Client: How does a binder grip a site that combines a strand's backbone hydrogen bonds with a hydrophobic helical patch rimmed by acidic side chains? The target is a HicB family antitoxin of a type II toxin-antitoxin system, from the Parcubacteria group.

Target sequence: MALKSLSLKLSVLVTKHGKRFVAYTPALDIATSGKSEMDVKVKFQELVSLFFEEVAIEGTINDVLTELGWKKEQRKWIPPRVISSKSVDFRIPIFV

Starting minibinder, 75 residues: MSARFEGLEELDEGRAFILESPETGFEVRIRAAIPRYSPRLLKRIFAFYRRHAGGVSPEAEAFFERALRIVERAR

Structure prediction before any mutation:
Amino acid sequence: MALKSLSLKLSVLVTKHGKRFVAYTPALDIATSGKSEMDVKVKFQELVSLFFEEVAIEGTINDVLTELGWKKEQRKWIPPRVISSKSVDFRIPIFV
Amino acid sequence: MSARFEGLEELDEGRAFILESPETGFEVRIRAAIPRYSPRLLKRIFAFYRRHAGGVSPEAEAFFERALRIVERAR
Repeated sequence: MALKSLSLKLSVLVTKHGKRFVAYTPALDIATSGKSEMDVKVKFQELVSLFFEEVAIEGTINDVLTELGWKKEQRKWIPPRVISSKSVDFRIPIFV
Repeated sequence: MSARFEGLEELDEGRAFILESPETGFEVRIRAAIPRYSPRLLKRIFAFYRRHAGGVSPEAEAFFERALRIVERAR
């Protein structure tokens, strides 16, 4: 069975943790890490591609996307997406 | 730190788990809505982890086997 390529835009957040970079998408609730921004983007692409390949082969894509919070509208799937990202101040107790 | 397996029992309850290498810090996190994931998907995720983690501890291998058994029994 040949899997046809599908172009899909997902929100991806990349955060830096010391020398490590983490890529995450809320659309699938999947993350992986790498040693640079480019490295993590490559690994993340690999991980997402294998995810969609397997759910397509198994015929479970509709059930899985529904469980992840996607909505089907007018014959296409709409992912959850980042609509806001802000820095917010918090007061944190300090126990010394 | 080879055994950062958050919520192994929660695989049946839809919680996330984290695989993290203590040697390299390589990490995979996946949402544990896993009863809808196939054993094939999990095997590929574990192979992806093995490829990039720089080594897999016996604790991580035990987790892989347990997770596969849970998914196979659930569906």

Consultant: The structures and changes in binding here are a computational model's assessment of predicted interfaces, not measurements. The binder's third strand pairs with target D29, A31 and S33. Its first two helices cover target L47, L50, F51 and V64, while its arginines reach the surrounding glutamates. Each step mutates the baseline, the best binder so far.

Client: What happens with A33R and H52Q?

Consultant: The pair ranks far worse. In the baseline, binder A33 rests against target E67, while H52 lies against target K43 and hydrogen-bonds to E46. The variant has no reliable pose, so its contacts are unknown and neither mutation can be singled out.

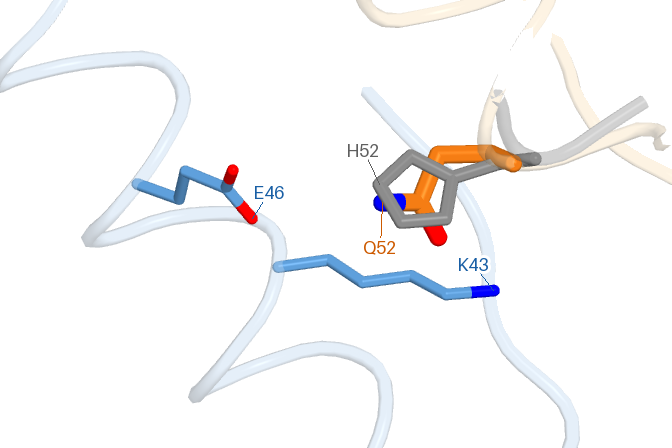
H52Q is shown near target K43 and E46, with the old side chain gray, the new one orange and target residues blue. These views use one predicted model apiece and draw its polar contacts as dashes; the text counts only contacts that most of the models share.

Client: And F26A together with A33R and H52Q?

Consultant: That also ranks far worse than the baseline. This step additionally removes a ring from the binder's third strand that meets target S33 and K43. The complex is uncertain, and because the other two mutations already fare badly together, the cost of F26A is unclear.

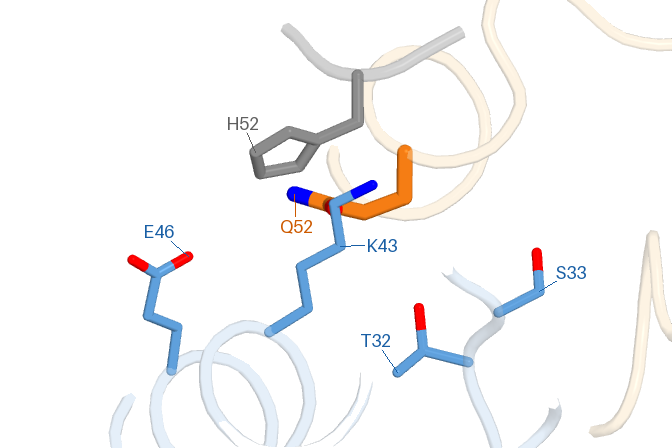
H52Q is shown with target T32, S33, K43 and E46.

Client: What about I45W, F48V and H52T in the second helix?

Consultant: This step ranks far worse. Binder F48 normally nestles among target T32, K43, E46, L47 and L50, while binder I45 only grazes target L47 and L50. Valine may underfill the ring's space, and threonine removes the H52 ring too, but no dependable structure confirms either cause.

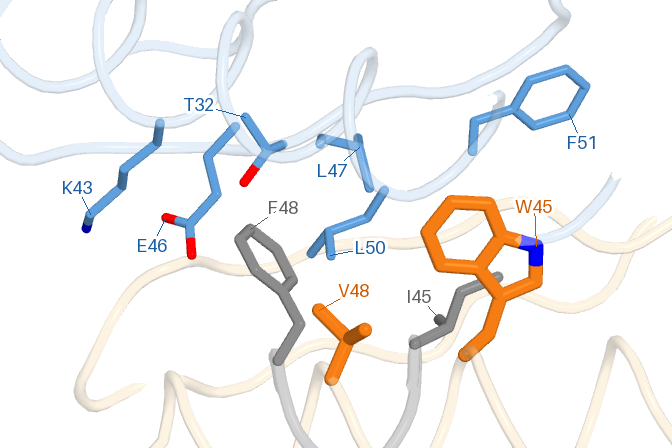
F48V and I45W are shown with target T32, K43, E46, L47, L50 and F51.

Client: How does A33R fare with F48H?

Consultant: It ranks far worse, and the binder cannot be placed with confidence. Histidine keeps a ring at binder position 48, but a smaller, more polar one that may suit target L47 and L50 poorly. The accompanying change beside target E67 prevents a firm attribution.

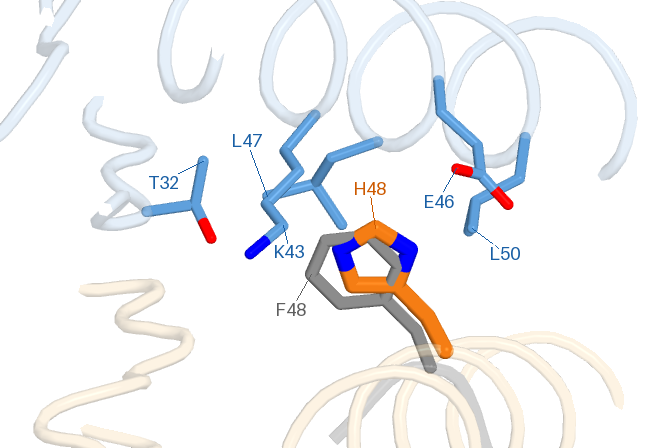
F48H is shown among target T32, K43, E46, L47 and L50.

Client: Next come R29F, S38Y and R51N.

Consultant: Together they rank far worse. In the baseline, binder R29 leans on target Y24 and pairs with the backbone of A31, binder S38 touches target E58, and binder R51 forms a salt bridge with target E46. No clear pose emerges, though removing positive charge beside an acidic surface is a plausible cost.

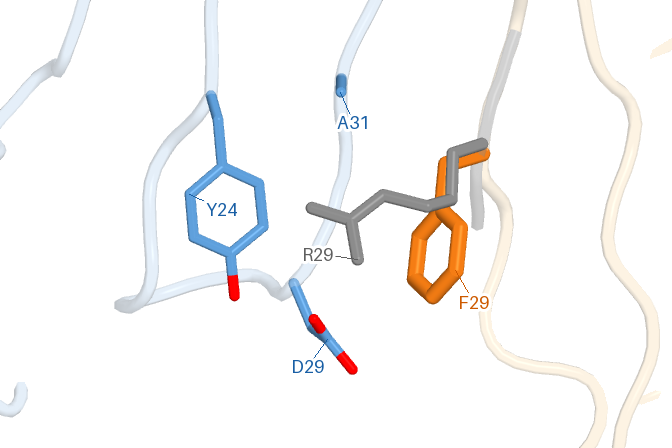
R29F is shown beside target Y24, D29 and A31.

Client: What do R31M and R44D do?

Consultant: The design ranks worse. Binder R31 originally meets target D29 and L68, and binder R44 lies across target L50 while bridging to E53 and E54. Aspartate would presumably repel those glutamates, although the new arrangement is too uncertain to tell.

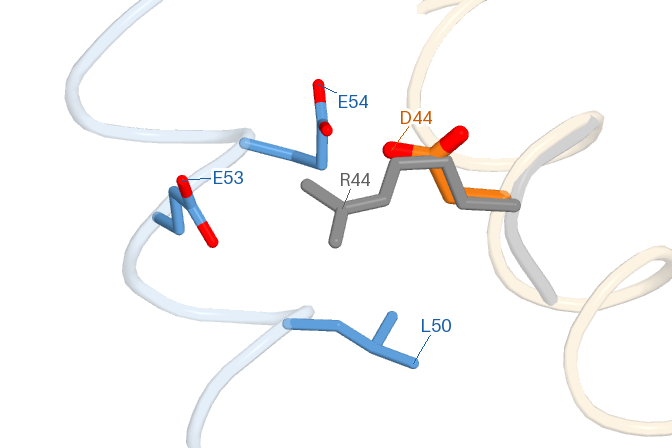
R44D is shown with target L50, E53 and E54.

Client: How about E23R, E27L and A33R?

Consultant: This combination ranks better and becomes the baseline. Binder position 27 trades its salt bridge with target R20 for a nonpolar contact with V22, keeping its backbone bonds to target T32 and S33. Binder E20 now pairs with target R20 instead. Binder R33 adds a salt bridge to target E67, whereas R23, in a loop, finds no steady partner. Elsewhere, binder R29 leaves target Y24 and hydrogen-bonds to the backbone of D29, as binder R31 loses its backbone pairing there.

The shift toward positive charge probably suits this acidic site, though no mutation earns the credit alone. A33R is evidently tolerable in this company.

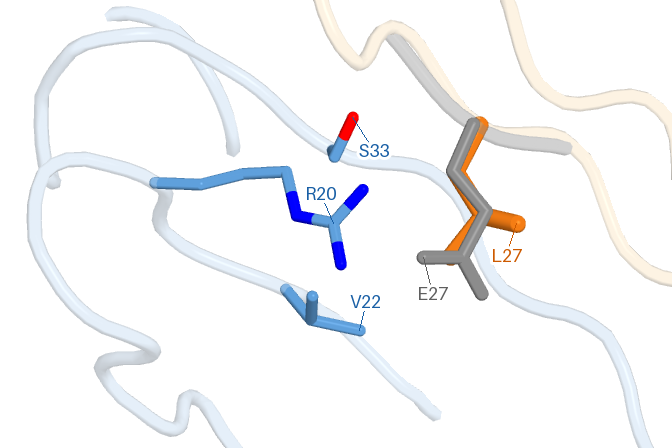
E27L is shown with target R20, V22 and S33.

Client: What follows from A16P, S21D and P22E?

Consultant: They rank worse than the new baseline. These positions, in the binder's second strand and the following loop, make no lasting target contact before or after. Binder I30 gains contact with target F51, but binder L27 loses target V22 and binder F48 loses target T32. Proline may distort the strand, and the added acids may be unwelcome.

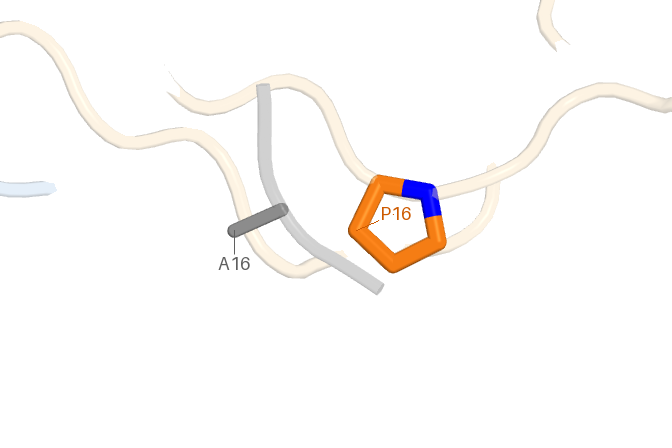
A16P is shown with the old binder laid onto the new pose and no target residue near enough to draw.

Client: And E20N, F26Q and I45T?

Consultant: That set ranks far worse, with no trustworthy pose. It removes the charge that pairs binder E20 with target R20, the ring lying against target S33 and K43, and some hydrophobic bulk from the binder's second helix. Any of these could contribute.

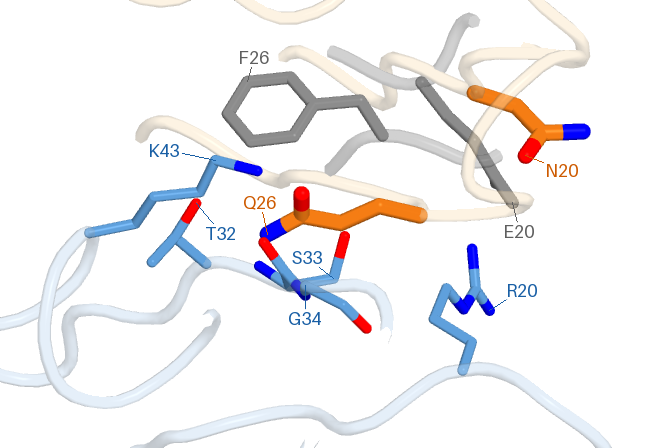
F26Q and E20N are shown near target R20, S33 and K43, with the variant laid onto the earlier design's pose.

Client: Suppose F26S comes with F48W.

Consultant: The result ranks far worse. Tryptophan may be too large for the space binder F48 fills beside target L47 and L50, and serine offers little surface to target S33 and K43. With the binder's placement unresolved, both explanations remain inferences.

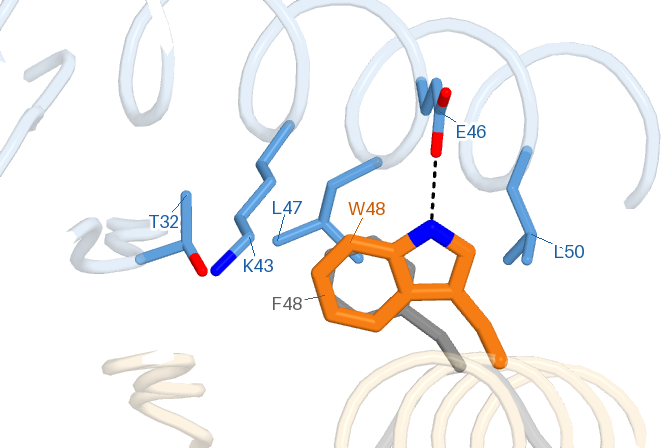
F48W is shown among target T32, K43, E46, L47 and L50.

Client: What about P35L and A62R?

Consultant: This step ranks better, and both mutations carry forward. Neither position, in the binder's first and third helices respectively, holds a steady target contact before or after. Binder I30 gains contact with target F51, but that also occurs in the losing A16P step, so the contacts do not explain the gain. Replacing proline may steady the first helix, and arginine may improve the overall charge match.

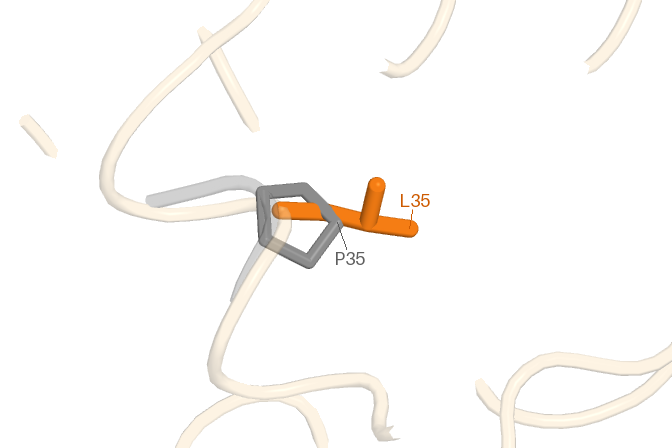
P35L is shown with no target residue close enough to draw.

Client: How do G25Y and V28W fare in the third strand?

Consultant: They rank far worse. Binder G25 only brushes target R20 and S33 in the baseline, and binder V28 sits against target L47. Large rings might crowd the paired strands, but the prediction gives no settled complex to inspect.

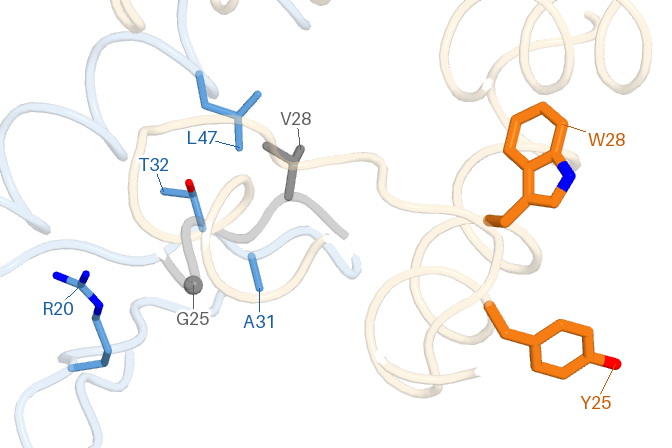
G25Y and V28W are shown near target R20, A31, T32 and L47, with the variant laid onto the earlier design's pose.

Client: Then L27M, S38R and H52F?

Consultant: The design ranks about the same, so the baseline stays. Binder M27 lies along target A31, T32 and S33 instead of V22, preserving the backbone bonds. Binder R38 adds a salt bridge to target E58 and a hydrogen bond to T60. Binder F52 rests against target K43 and E46 without histidine's hydrogen bond. Meanwhile, binder I34 loses target E67, and binder Y37 loses target T60 and D63. Gains and losses may cancel.

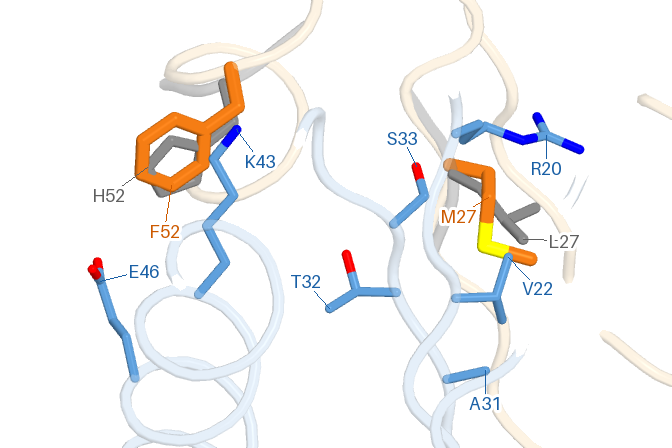
L27M and H52F are shown with target V22, A31, T32, S33, K43 and E46.

Client: What happens with G25N and V28Y?

Consultant: This pair ranks far worse and yields no convincing pose. As in the G25Y and V28W step, glycine gains a side chain while the valine against target L47 becomes aromatic. This stretch of the binder seems to favor small residues, although neither position is changed separately.

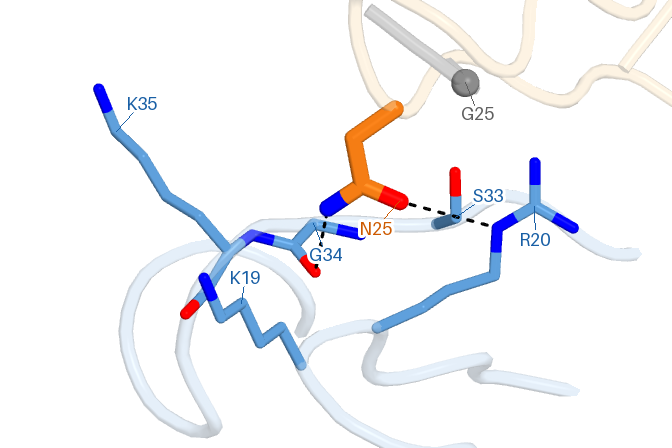
G25N is shown near target K19, R20, S33, G34 and K35.

Client: And I30R, F48K and H52Y?

Consultant: Those rank far worse. Binder I30 ordinarily touches the target's own I30 and F51, and binder F48 covers target L47 and L50. The new contacts cannot be read reliably, but charges at these positions would probably be costly to bury, despite the acidic rim nearby.

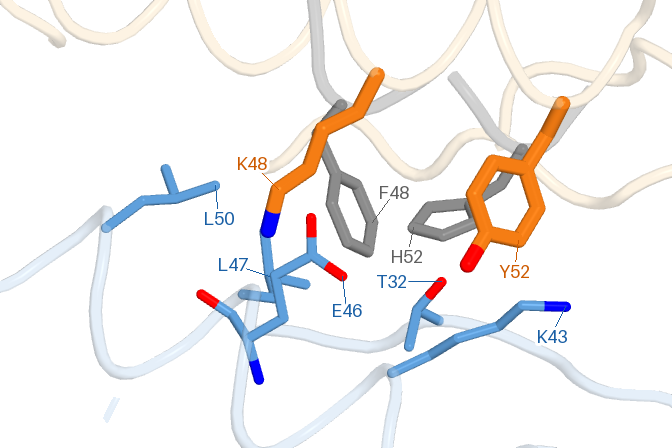
F48K and H52Y are shown near target K43, E46, L47 and L50, with the variant laid onto the earlier design's pose.

Client: How does G25D do with F48I?

Consultant: It ranks far worse. Binder D25 gains a salt bridge to target R20, but I48 only skims target E46 and L50, where phenylalanine fits closely. Binder F26 also loses target S33 and K43, and binder L27 loses target V22. Despite some new contacts elsewhere, this suggests that position 48 needs the ring's shape as well as its hydrophobicity.

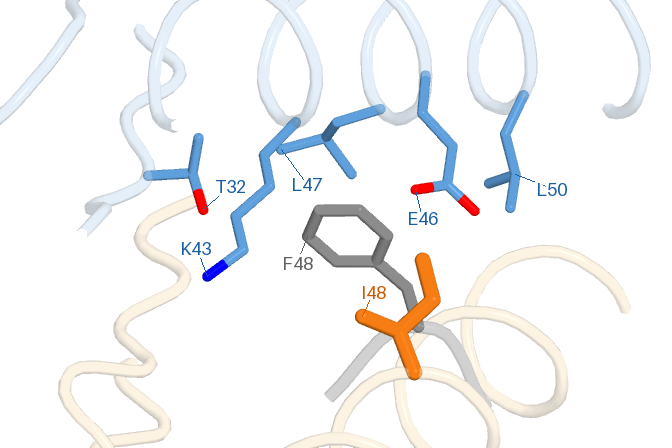
F48I is shown among target T32, K43, E46, L47 and L50.

Client: What about R44Y and H52W?

Consultant: The variant ranks worse. Binder Y44 still touches target E54 but gives up the salt bridges to E53 and E54 and the contact with L50. Binder W52 retains contact with target K43 and a hydrogen bond to E46, making the lost arginine the likelier cause. Binder I30 and Y37 also lose some packing.

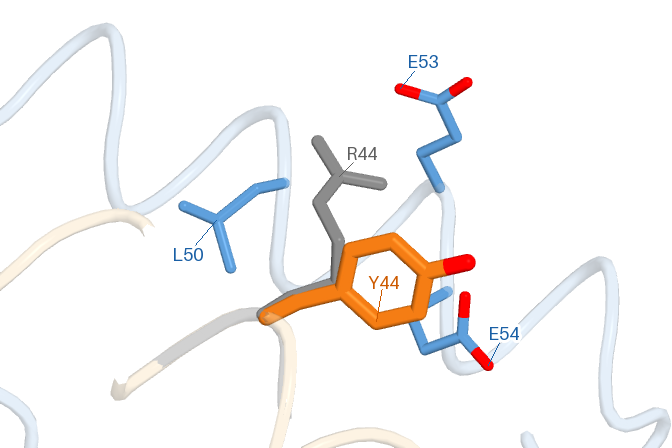
R44Y is shown with target L50, E53 and E54.

Client: And I30L with R31K?

Consultant: They rank about level with the baseline and are not kept. Binder L30 still meets target I30 but loses F51. Binder position 31 switches its salt bridge from target D29 to E67, keeping a hydrogen bond to the E67 backbone. Preserving each side chain's character may explain the tolerance.

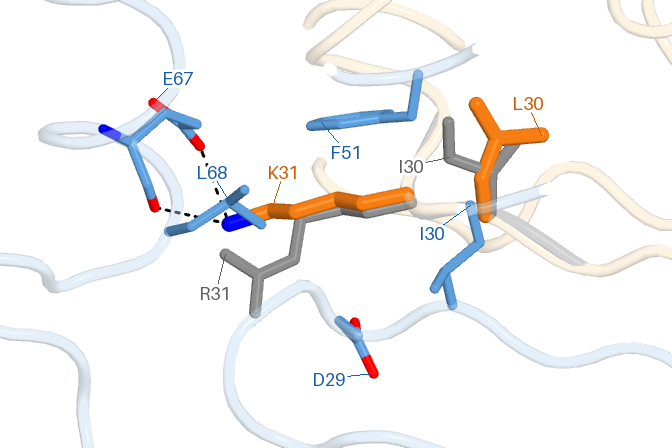
R31K and I30L are shown with target D29, I30, F51, E67 and L68.

Client: Which design is best overall?

Consultant: The one carrying E23R, E27L, A33R, P35L and A62R. It ranks far better than the start, and its interface is predicted with confidence.

Final sequence: MSARFEGLEELDEGRAFILESPRTGFLVRIRARILRYSPRLLKRIFAFYRRHAGGVSPEAERFFERALRIVERAR

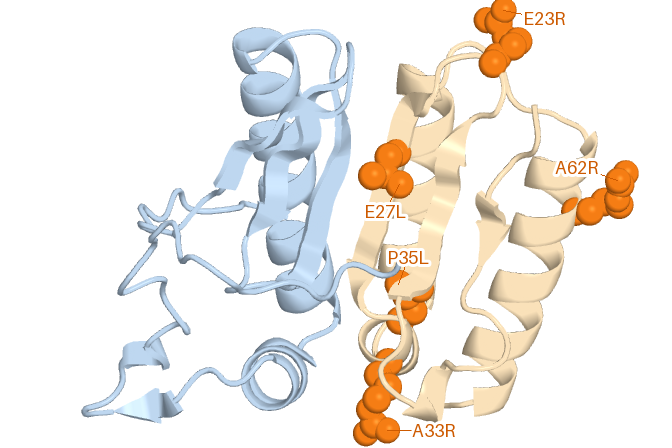
The whole final complex is shown with the target pale blue, the binder pale orange and side chains that differ from the start as orange spheres.

Client: So what does this target want from a binder?

Consultant: The predictions favor a strand whose backbone, at binder positions 27 and 29, pairs with target S33 and A31. Beside it, they favor hydrophobic binder residues V28, I30, I34 and L41 over the patch containing target L47, F51 and V64. Phenylalanine appears best suited to binder position 48, since every step replacing it ranks far worse, though always alongside other mutations. Rings at binder positions 26 and 52 flank target K43, with some apparent latitude at 52.

Around that core, they favor positive side chains: binder R29 and R31 for target D29, R33 for target E67, R40 and R44 for target E53, E54 and E58, and R51 for target E46. A first helix without proline may also help. They disfavor combinations that enlarge binder positions 25 and 28, remove the ring at 26, put charge into the hydrophobic core, or take away the arginine at 44.